Side-chain swaps in an antibody Fv modelled against a DUF1364 domain-containing protein

The surface of the DUF1364 domain-containing protein covered by this antibody Fv comprised an acidic, cysteine-containing loop and the helices beside it. All structures and changes in binding described here were predicted by computation, and none was measured.

Target sequence: MSHYRNEKLRRAVASLPCQAEDCGIEGQTQASHSNQLRDGKGMGIKAHDYRLAALCVACHQQIDQGRDLSRSERQERWDEAHRRTIGLLFERGLVVVK

Starting Fv: VH: QVQLQESGPGLVKPSETLSLTCTVSGFSISTYSWHWVRQAPGKGLEWLGVINFGGQTSYNTPFTSRLTISVDTSKNQFSLKLSSVTAADTAVYYCARLQNWLFDHWGQGTLVTVSS VL: EIVLTQSPDFQSVTPKEKVTITCRASQSVDTYLHWYQQKPDQSPKLLIKHASTLLSGIPSRFSGSGSGTDFTLTINSLEAEDAATYYCQQGYILPYTFGQGTKLEIK

Folding the sequences together gives this model.
Amino acid sequence: MSHYRNEKLRRAVASLPCQAEDCGIEGQTQASHSNQLRDGKGMGIKAHDYRLAALCVACHQQIDQGRDLSRSERQERWDEAHRRTIGLLFERGLVVVK
Amino acid sequence: QVQLQESGPGLVKPSETLSLTCTVSGFSISTYSWHWVRQAPGKGLEWLGVINFGGQTSYNTPFTSRLTISVDTSKNQFSLKLSSVTAADTAVYYCARLQNWLFDHWGQGTLVTVSS
Amino acid sequence: EIVLTQSPDFQSVTPKEKVTITCRASQSVDTYLHWYQQKPDQSPKLLIKHASTLLSGIPSRFSGSGSGTDFTLTINSLEAEDAATYYCQQGYILPYTFGQGTKLEIK
């Protein structure tokens, strides 16, 4: 199965404010891939580029490696950040349907 | 059993710094977002700022030059410092936890009076 | 910055009547709109989360509806204990904001 890769999409996501709970910092956002198998994550293989969340470095690290959260809780935080990211991409016209 | 408790002086002189601490029990402070909200006597609720689980702070626009929120993970506490206070800063100050995009736990509130 | 405007500011209400409080946001807050009840000398108490989800332990006479910019809190049969000030709050985009409050009193 070939993975979807799109550098323009990754750059558009990175231009958004951090979508983590209570963050919103601008200018330091990464395009964070899903860590879930259903999104194409595999051993040494990142998920599809259409499964991205706009997260700053600090919030990304806590979502990936947070000490007191279960994997389920970390996935929920990423999933909500992804949902918000997708909404913003369309609302700002960074992604359009042709 | 989650509890948040504000502590600090109830009286602050004008031009000085208001300093409050919220002590958190029942869970680790590093996993959640921590907010300060205030309410002047007879007035509505005013959001002041947050420090989130990633360590990022954000302050309401009128307070960006005067407000500092910080965390001490070793004491399981977070704090508020508001500099250059005036009588307009007299209020009940609440600390609160945000989880799942809503404030699910509040402290009891502590009245801080700014007076000469 | 998202401004929340509640209506009415104040209402004196006969017990058993239906009460409707509205909250209008200056821009969309999706469903990140929450309702709190505050009685004198108490901290705010969350009643309804995410526009319409009633918290456990809150009487079923309370309900909420709306999304985007227009939201409503309804008390279907007002009881004396419901006399309080009610606030809407958006948690969508920082800075978070509260409505100015609606004070309900019993006639």

Numbering is sequential along each chain and follows no antibody scheme. Binder residues are marked heavy-chain or light-chain, and all others belong to the target. Each variant was made from and compared with the working design, the best so far, which was initially the starting Fv.

Heavy-chain Phe53Ser/Gly54Tyr changed a CDR-H2 ring that lay against target Glu21, Cys59, Gln62, Ile63 and Arg77, and a glycine that grazed Ala58, Cys59 and Gln62. Predicted binding was essentially unchanged, and the swaps were not kept. The serine had no stable contact, but the tyrosine rested on Ala58, perhaps offsetting the lost ring.

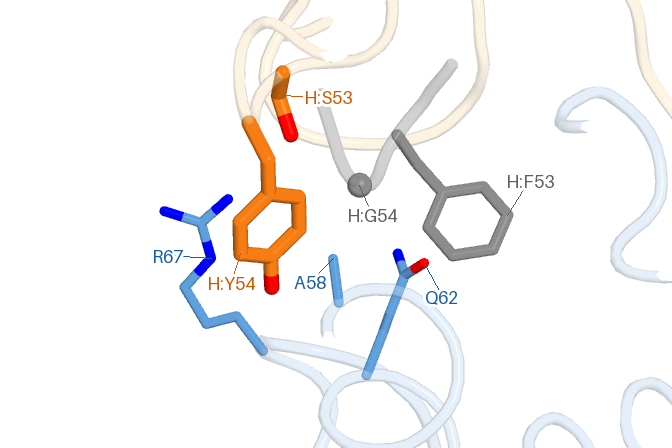
Heavy-chain Phe53Ser/Gly54Tyr near target Ala58, Gln62 and Arg67, with old side chains gray, new ones orange and target residues blue. Throughout, dashed lines are the polar contacts of just the one model drawn; a bond that most other predictions lack is treated as absent in the text.

Heavy-chain Ser28Arg/Ser33Arg replaced CDR-H1 serines hydrogen-bonded to target Asp68 and Asp22, respectively. Computed binding went down. Both arginines formed salt bridges, but heavy-chain Arg33, paired with Glu21 and Asp22, also approached target Arg77. Repulsion and added bulk may have outweighed the attraction.

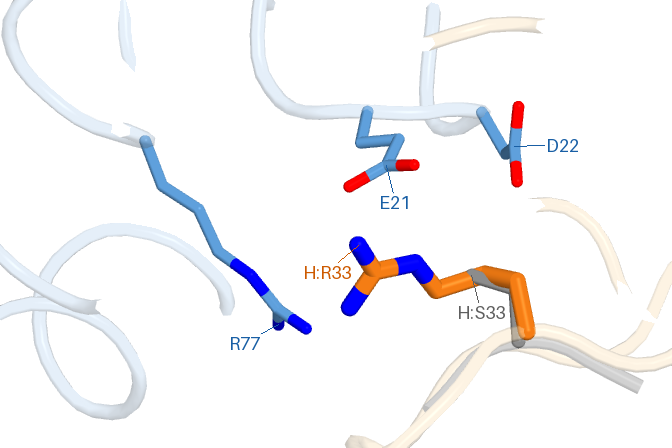
Heavy-chain Ser33Arg with target Glu21, Asp22 and Arg77.

Heavy-chain Phe53His/Asn100Ser combined a swap of the same CDR-H2 ring with one in CDR-H3, where the asparagine's backbone bonded to target Glu21. Predicted binding improved, and this became the working design. The pose shifted, with the histidine against Ala58, Cys59 and Gln62, the serine bonded backbone to backbone with Glu21, and heavy-chain Asn52 against Cys23 and Ile25. The smaller side chains may have let the Fv seat better, although neither swap was isolated.

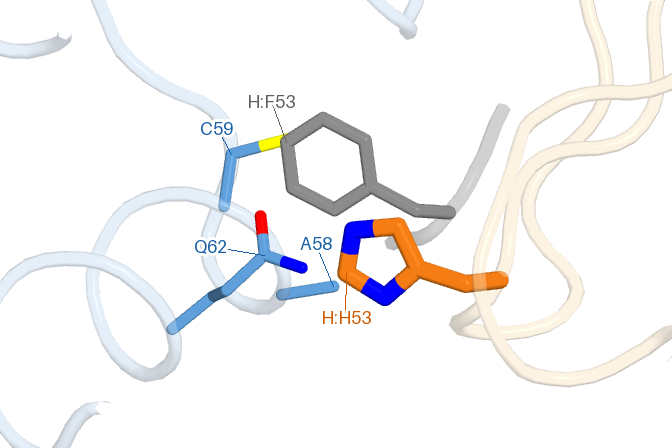
Heavy-chain Phe53His with target Ala58, Cys59 and Gln62.

Light-chain Tyr32Phe/Tyr92Trp altered a CDR-L1 tyrosine hydrogen-bonded to target Glu80 and a CDR-L3 tyrosine lying on Arg84 and Leu88. The modelled interaction got weaker. The tryptophan preserved the old contacts, whereas the phenylalanine, lacking a hydroxyl, could only rest against Glu80. That loss probably contributed, along with lost heavy-chain bonds to Glu21 and Glu26.

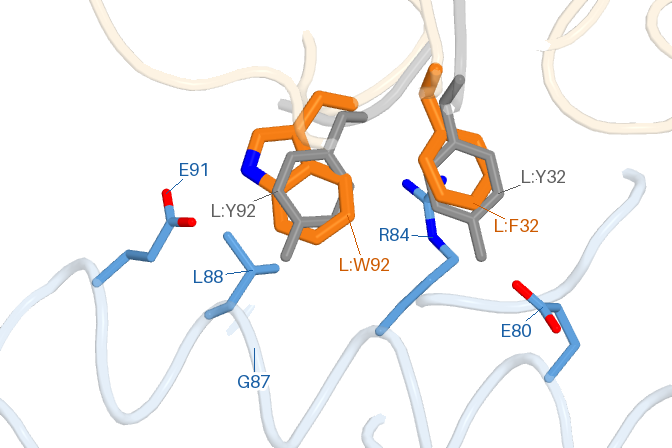
Light-chain Tyr32Phe/Tyr92Trp with target Glu80, Arg84 and Leu88.

Heavy-chain Asn52Phe/Leu98Tyr replaced the CDR-H2 asparagine touching target Cys23 and Ile25 and the CDR-H3 leucine touching Asp22 and Cys23. The pair was computed to be unfavorable. The phenylalanine kept both partners, but the tyrosine only brushed Asp22, and heavy-chain His53 left Ala58 and Cys59 as the pose moved. The rings may have been too bulky here.

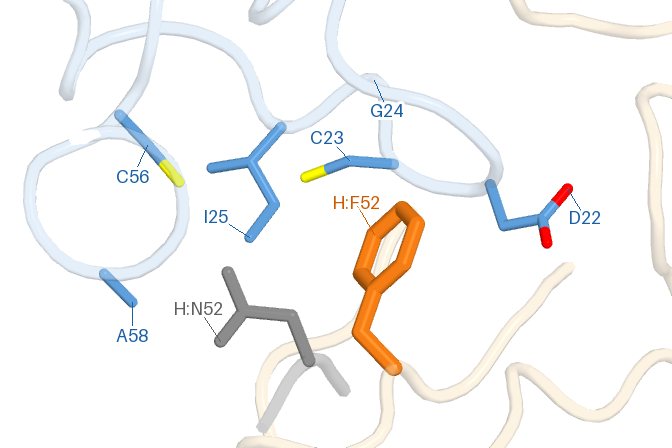
Heavy-chain Asn52Phe with target Cys23, Ile25 and neighbouring residues.

Heavy-chain Ser58Ile/Leu98Ile changed that leucine together with a CDR-H2 serine that touched target Ile25 and bonded to the Glu26 backbone. Predicted binding was reduced. In a shifted pose, heavy-chain Ile58 made only glancing contacts and heavy-chain Ile98 lay on Glu21 and Asp22. Losing the hydroxyl or adding branches near the backbone could have disturbed the fit.

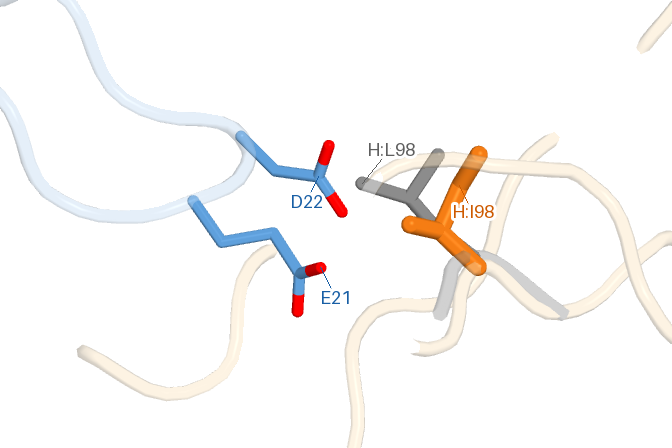
Heavy-chain Leu98Ile with target Glu21 and Asp22.

Heavy-chain Ser33His/Trp101Lys replaced a serine bonded to the backbone of target Asp22 and Cys23, and the CDR-H3 tryptophan spanning Ala20, Glu21, Glu80 and Arg84. By the model, this variant was far less likely to bind. It could not be placed reliably, so its contacts offered no explanation. Loss of the broad indole surface is one plausible cause, and crowding by histidine another.

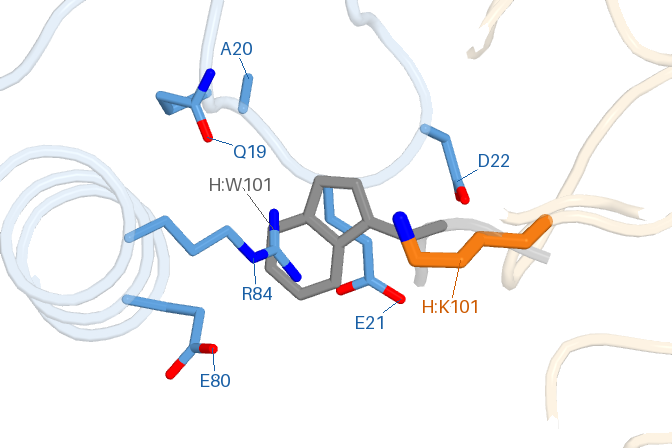
Heavy-chain Trp101Lys with target Ala20, Glu21, Glu80 and Arg84.

Heavy-chain Asn52Ile/Leu98Tyr again changed the asparagine and leucine that shared target Cys23. Computed binding went down. The pose moved, leaving the isoleucine on Asp22 and Cys23 and the tyrosine on Glu21 and Asp22, while heavy-chain Gln56 lost its bond to Gln28. CDR-H2 seemed to have loosened its hold around target Ile25.

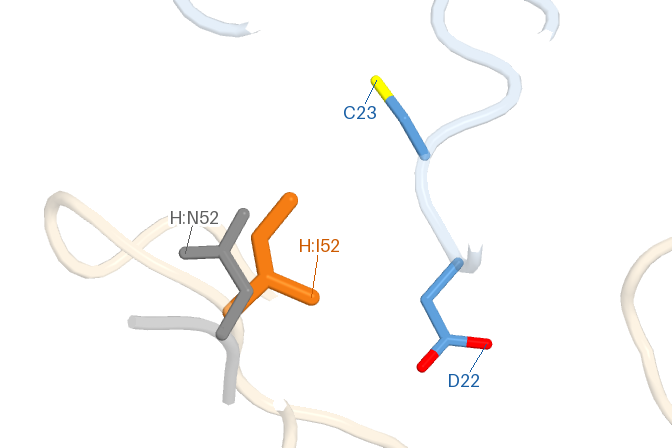
Heavy-chain Asn52Ile with target Asp22 and Cys23.

Heavy-chain His53Phe/Ser100Gly exchanged the histidine on target Ala58, Cys59 and Gln62 and the serine bonded to Glu21. The modelled interaction weakened. The phenylalanine traded Ala58 for Arg77, and the glycine retained a bond to Glu21. Heavy-chain Asn52 and Ser58 both lost target Ile25, suggesting a cost beyond the swapped sites.

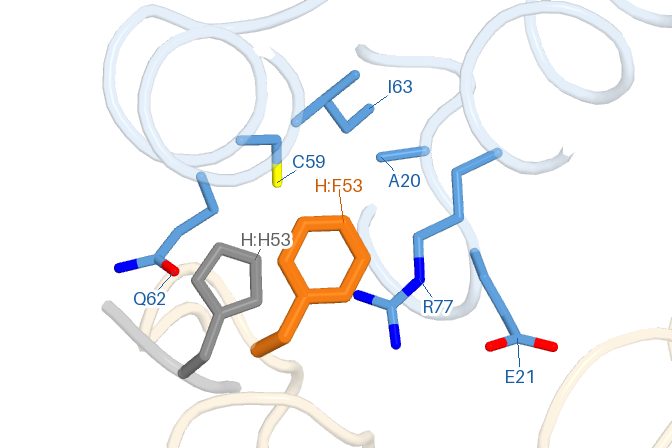
Heavy-chain His53Phe with target Cys59, Gln62 and Arg77.

Heavy-chain Ser100Asn, at the same Glu21 contact, was paired with light-chain Tyr92Val, at the ring on target Arg84 and Leu88. Predicted binding was greatly reduced. Both new residues made backbone hydrogen bonds, but the valine did not reproduce the ring's packing. It was probably too short, although the asparagine may share responsibility.

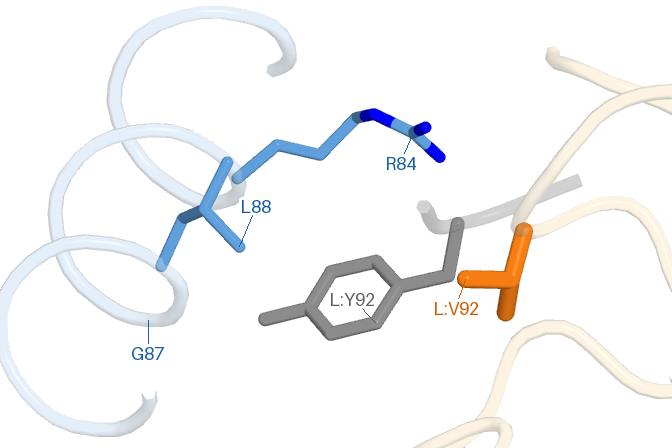
Light-chain Tyr92Val with target Arg84, Gly87 and Leu88.

Heavy-chain Ser100Tyr, again beside target Glu21, accompanied light-chain Leu94Glu, at a CDR-L3 leucine touching Pro17, Gly24 and Glu26. Computed binding fell sharply. The tyrosine kept a backbone bond to Glu21, but the glutamate sat near Asp22, and heavy-chain Trp101 lost its bonds to Ala20 and Glu21. Charge repulsion and a crowded CDR-H3 were both plausible causes.

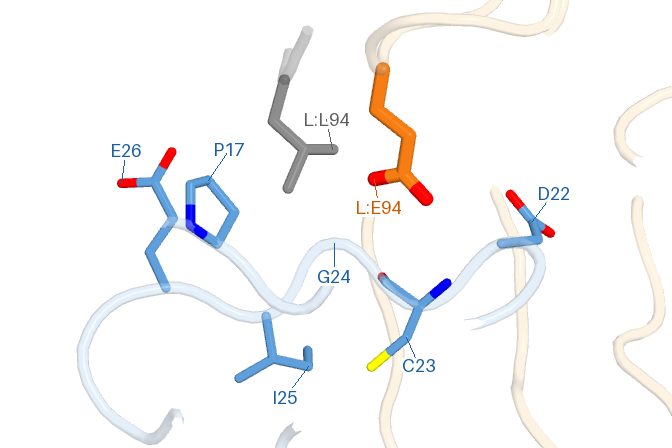
Light-chain Leu94Glu with target Pro17, Asp22, Gly24 and Glu26.

Heavy-chain Ser33Asn/Gln56Glu changed the serine bonded to target Asp22 and Cys23, and a CDR-H2 glutamine that touched Ile25 and Cys56 and bonded to Gln28. The swaps were computed to be unfavorable. The asparagine merely rested on Asp22 and the glutamate on Ile25. Lost hydrogen bonds, and extra negative charge beside an acidic loop, likely mattered.

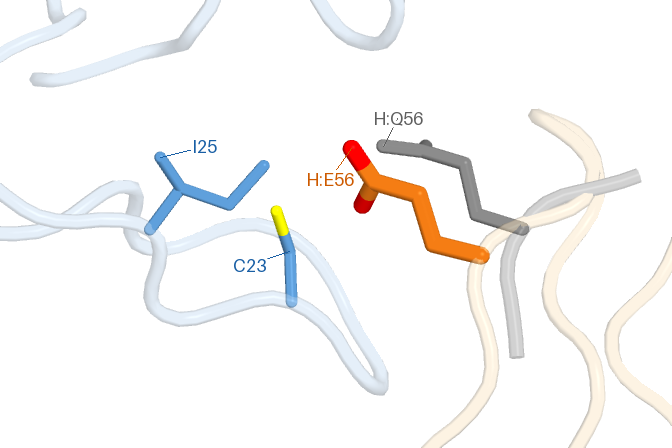
Heavy-chain Gln56Glu with target Cys23 and Ile25.

Heavy-chain Ser33Gly and light-chain Leu94Asn replaced that same serine and the leucine on target Pro17, Gly24 and Glu26. The modelled interaction got stronger, and this became the working design. The glycine's backbone bonded to Asp22, while the asparagine bonded to the Gly24 backbone and touched Glu26. Heavy-chain Thr31 and His35 also gained hydrogen bonds. Less bulk and a neutral amide may together have suited the loop's exposed backbone.

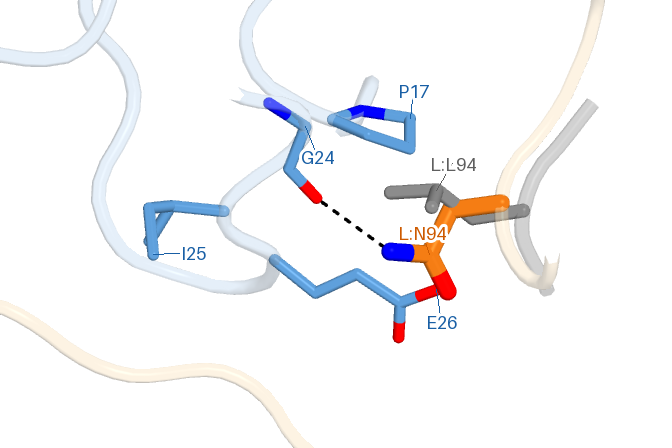
Light-chain Leu94Asn with target Pro17, Gly24, Ile25 and Glu26.

Light-chain Asn94Leu/Tyr96Arg altered CDR-L3 residues bonded to the backbone of target Gly24 and Cys23, respectively. Predicted binding was reduced. The arginine kept the Cys23 bond, but the leucine only lay against Gly24 and Ile25, and heavy-chain Gly33 and His35 lost their bonds to Asp22. A thinner hydrogen-bond network was the likely cost.

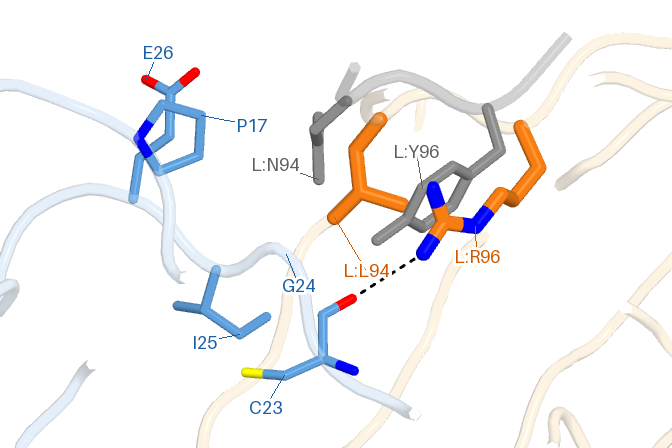
Light-chain Asn94Leu/Tyr96Arg with target Cys23, Gly24 and Ile25.

Heavy-chain Asn52Leu/Gly54Ala replaced the asparagine on target Cys23 and Ile25 and the glycine skimming Ala58. The model rated this variant much less likely to bind. The leucine lay on Asp22 and Cys23, the alanine found no lasting partner, and neighbouring bonds to Asp22 and Ala58 disappeared. Either swap may have distorted the CDR-H2 turn.

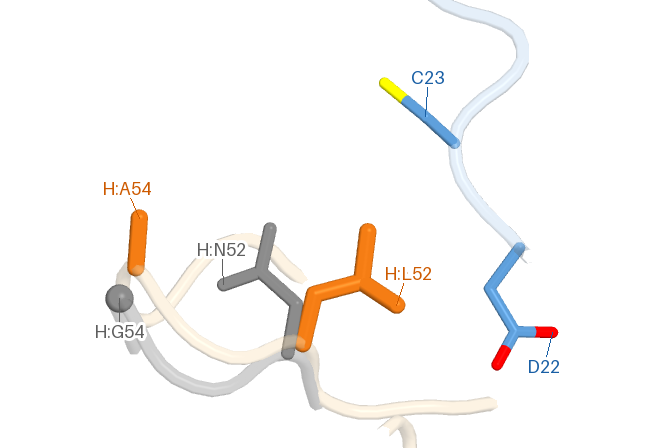
Heavy-chain Asn52Leu/Gly54Ala with target Asp22 and Cys23.

Heavy-chain Gly33Ser and light-chain Tyr96Arg changed the glycine bonded to target Asp22 and the tyrosine bonded to Cys23. The combination was computed to be strongly unfavorable. The serine bonded to Asp22, but the arginine lost Cys23 and approached Arg84, and CDR-H3 lost bonds to Ala20 and Glu21. Repulsion between the arginines may have contributed in this pose.

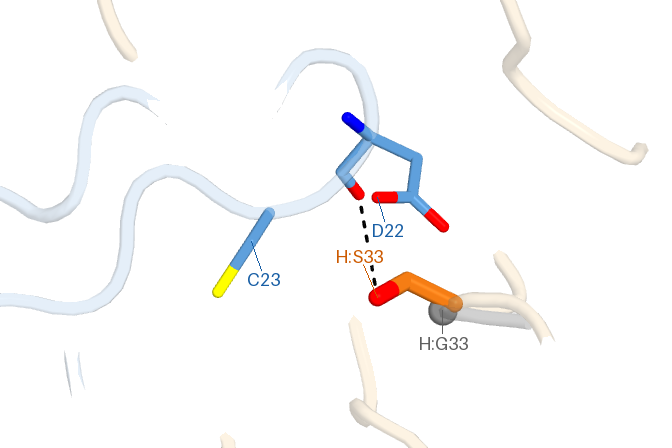
Heavy-chain Gly33Ser with target Asp22 and Cys23.

Heavy-chain His53Phe/Gln56Ile replaced side chains hydrogen-bonded to the target Ala58 backbone and to Gln28, respectively. Predicted binding was about the same, and the working design was retained. The phenylalanine covered Ala58, Cys59 and Gln62, and the isoleucine Ile25, Gln28 and Cys56. Added packing may have balanced the lost bonds.

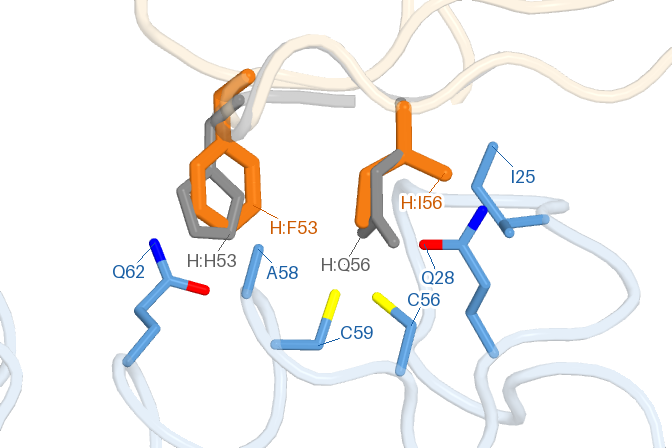
Heavy-chain His53Phe/Gln56Ile with target Ile25, Gln28, Cys56, Ala58, Cys59 and Gln62.

The best design overall carried heavy-chain Ser33Gly/Phe53His/Asn100Ser and light-chain Leu94Asn. Its predicted binding was greatly improved over the starting Fv, with moderate confidence in the modelled interface.

Final Fv: VH: QVQLQESGPGLVKPSETLSLTCTVSGFSISTYGWHWVRQAPGKGLEWLGVINHGGQTSYNTPFTSRLTISVDTSKNQFSLKLSSVTAADTAVYYCARLQSWLFDHWGQGTLVTVSS VL: EIVLTQSPDFQSVTPKEKVTITCRASQSVDTYLHWYQQKPDQSPKLLIKHASTLLSGIPSRFSGSGSGTDFTLTINSLEAEDAATYYCQQGYINPYTFGQGTKLEIK

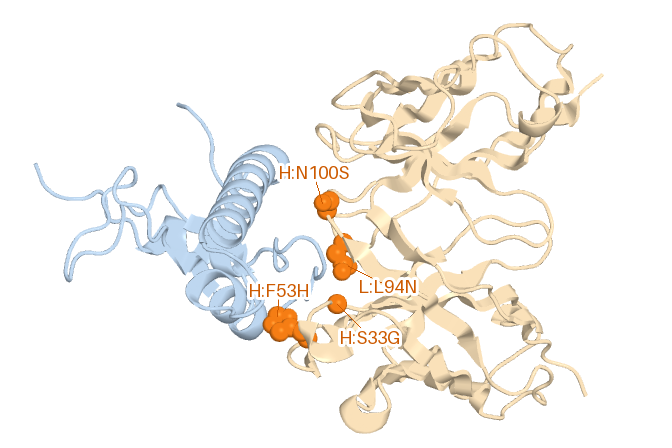
The final complex, with the target pale blue, the binder pale orange and side chains that differ from the start as orange spheres.

Because swaps came in pairs, preferences at single positions remain inferences. Along the target loop from Glu21 to Glu26, the predictions favored small or neutral polar residues: heavy-chain Gly33, Asn52, Ser58 and Ser100, and light-chain Asn94. Heavy-chain Leu98 packed against this loop, and light-chain Tyr96 bonded to its backbone. Against target Glu80, Arg84 and Leu88, they favored the aromatic heavy-chain Trp101 and light-chain Tyr32 and Tyr92. Heavy-chain positions 53 and 56 accepted either histidine with glutamine or phenylalanine with isoleucine. The predictions argued against extra bulk at heavy-chain 33 and 98, hydrophobic replacements at heavy-chain 52, and removal of those aromatic anchors. They also disfavored every variant that added a charged side chain, even a positive one facing the acidic loop.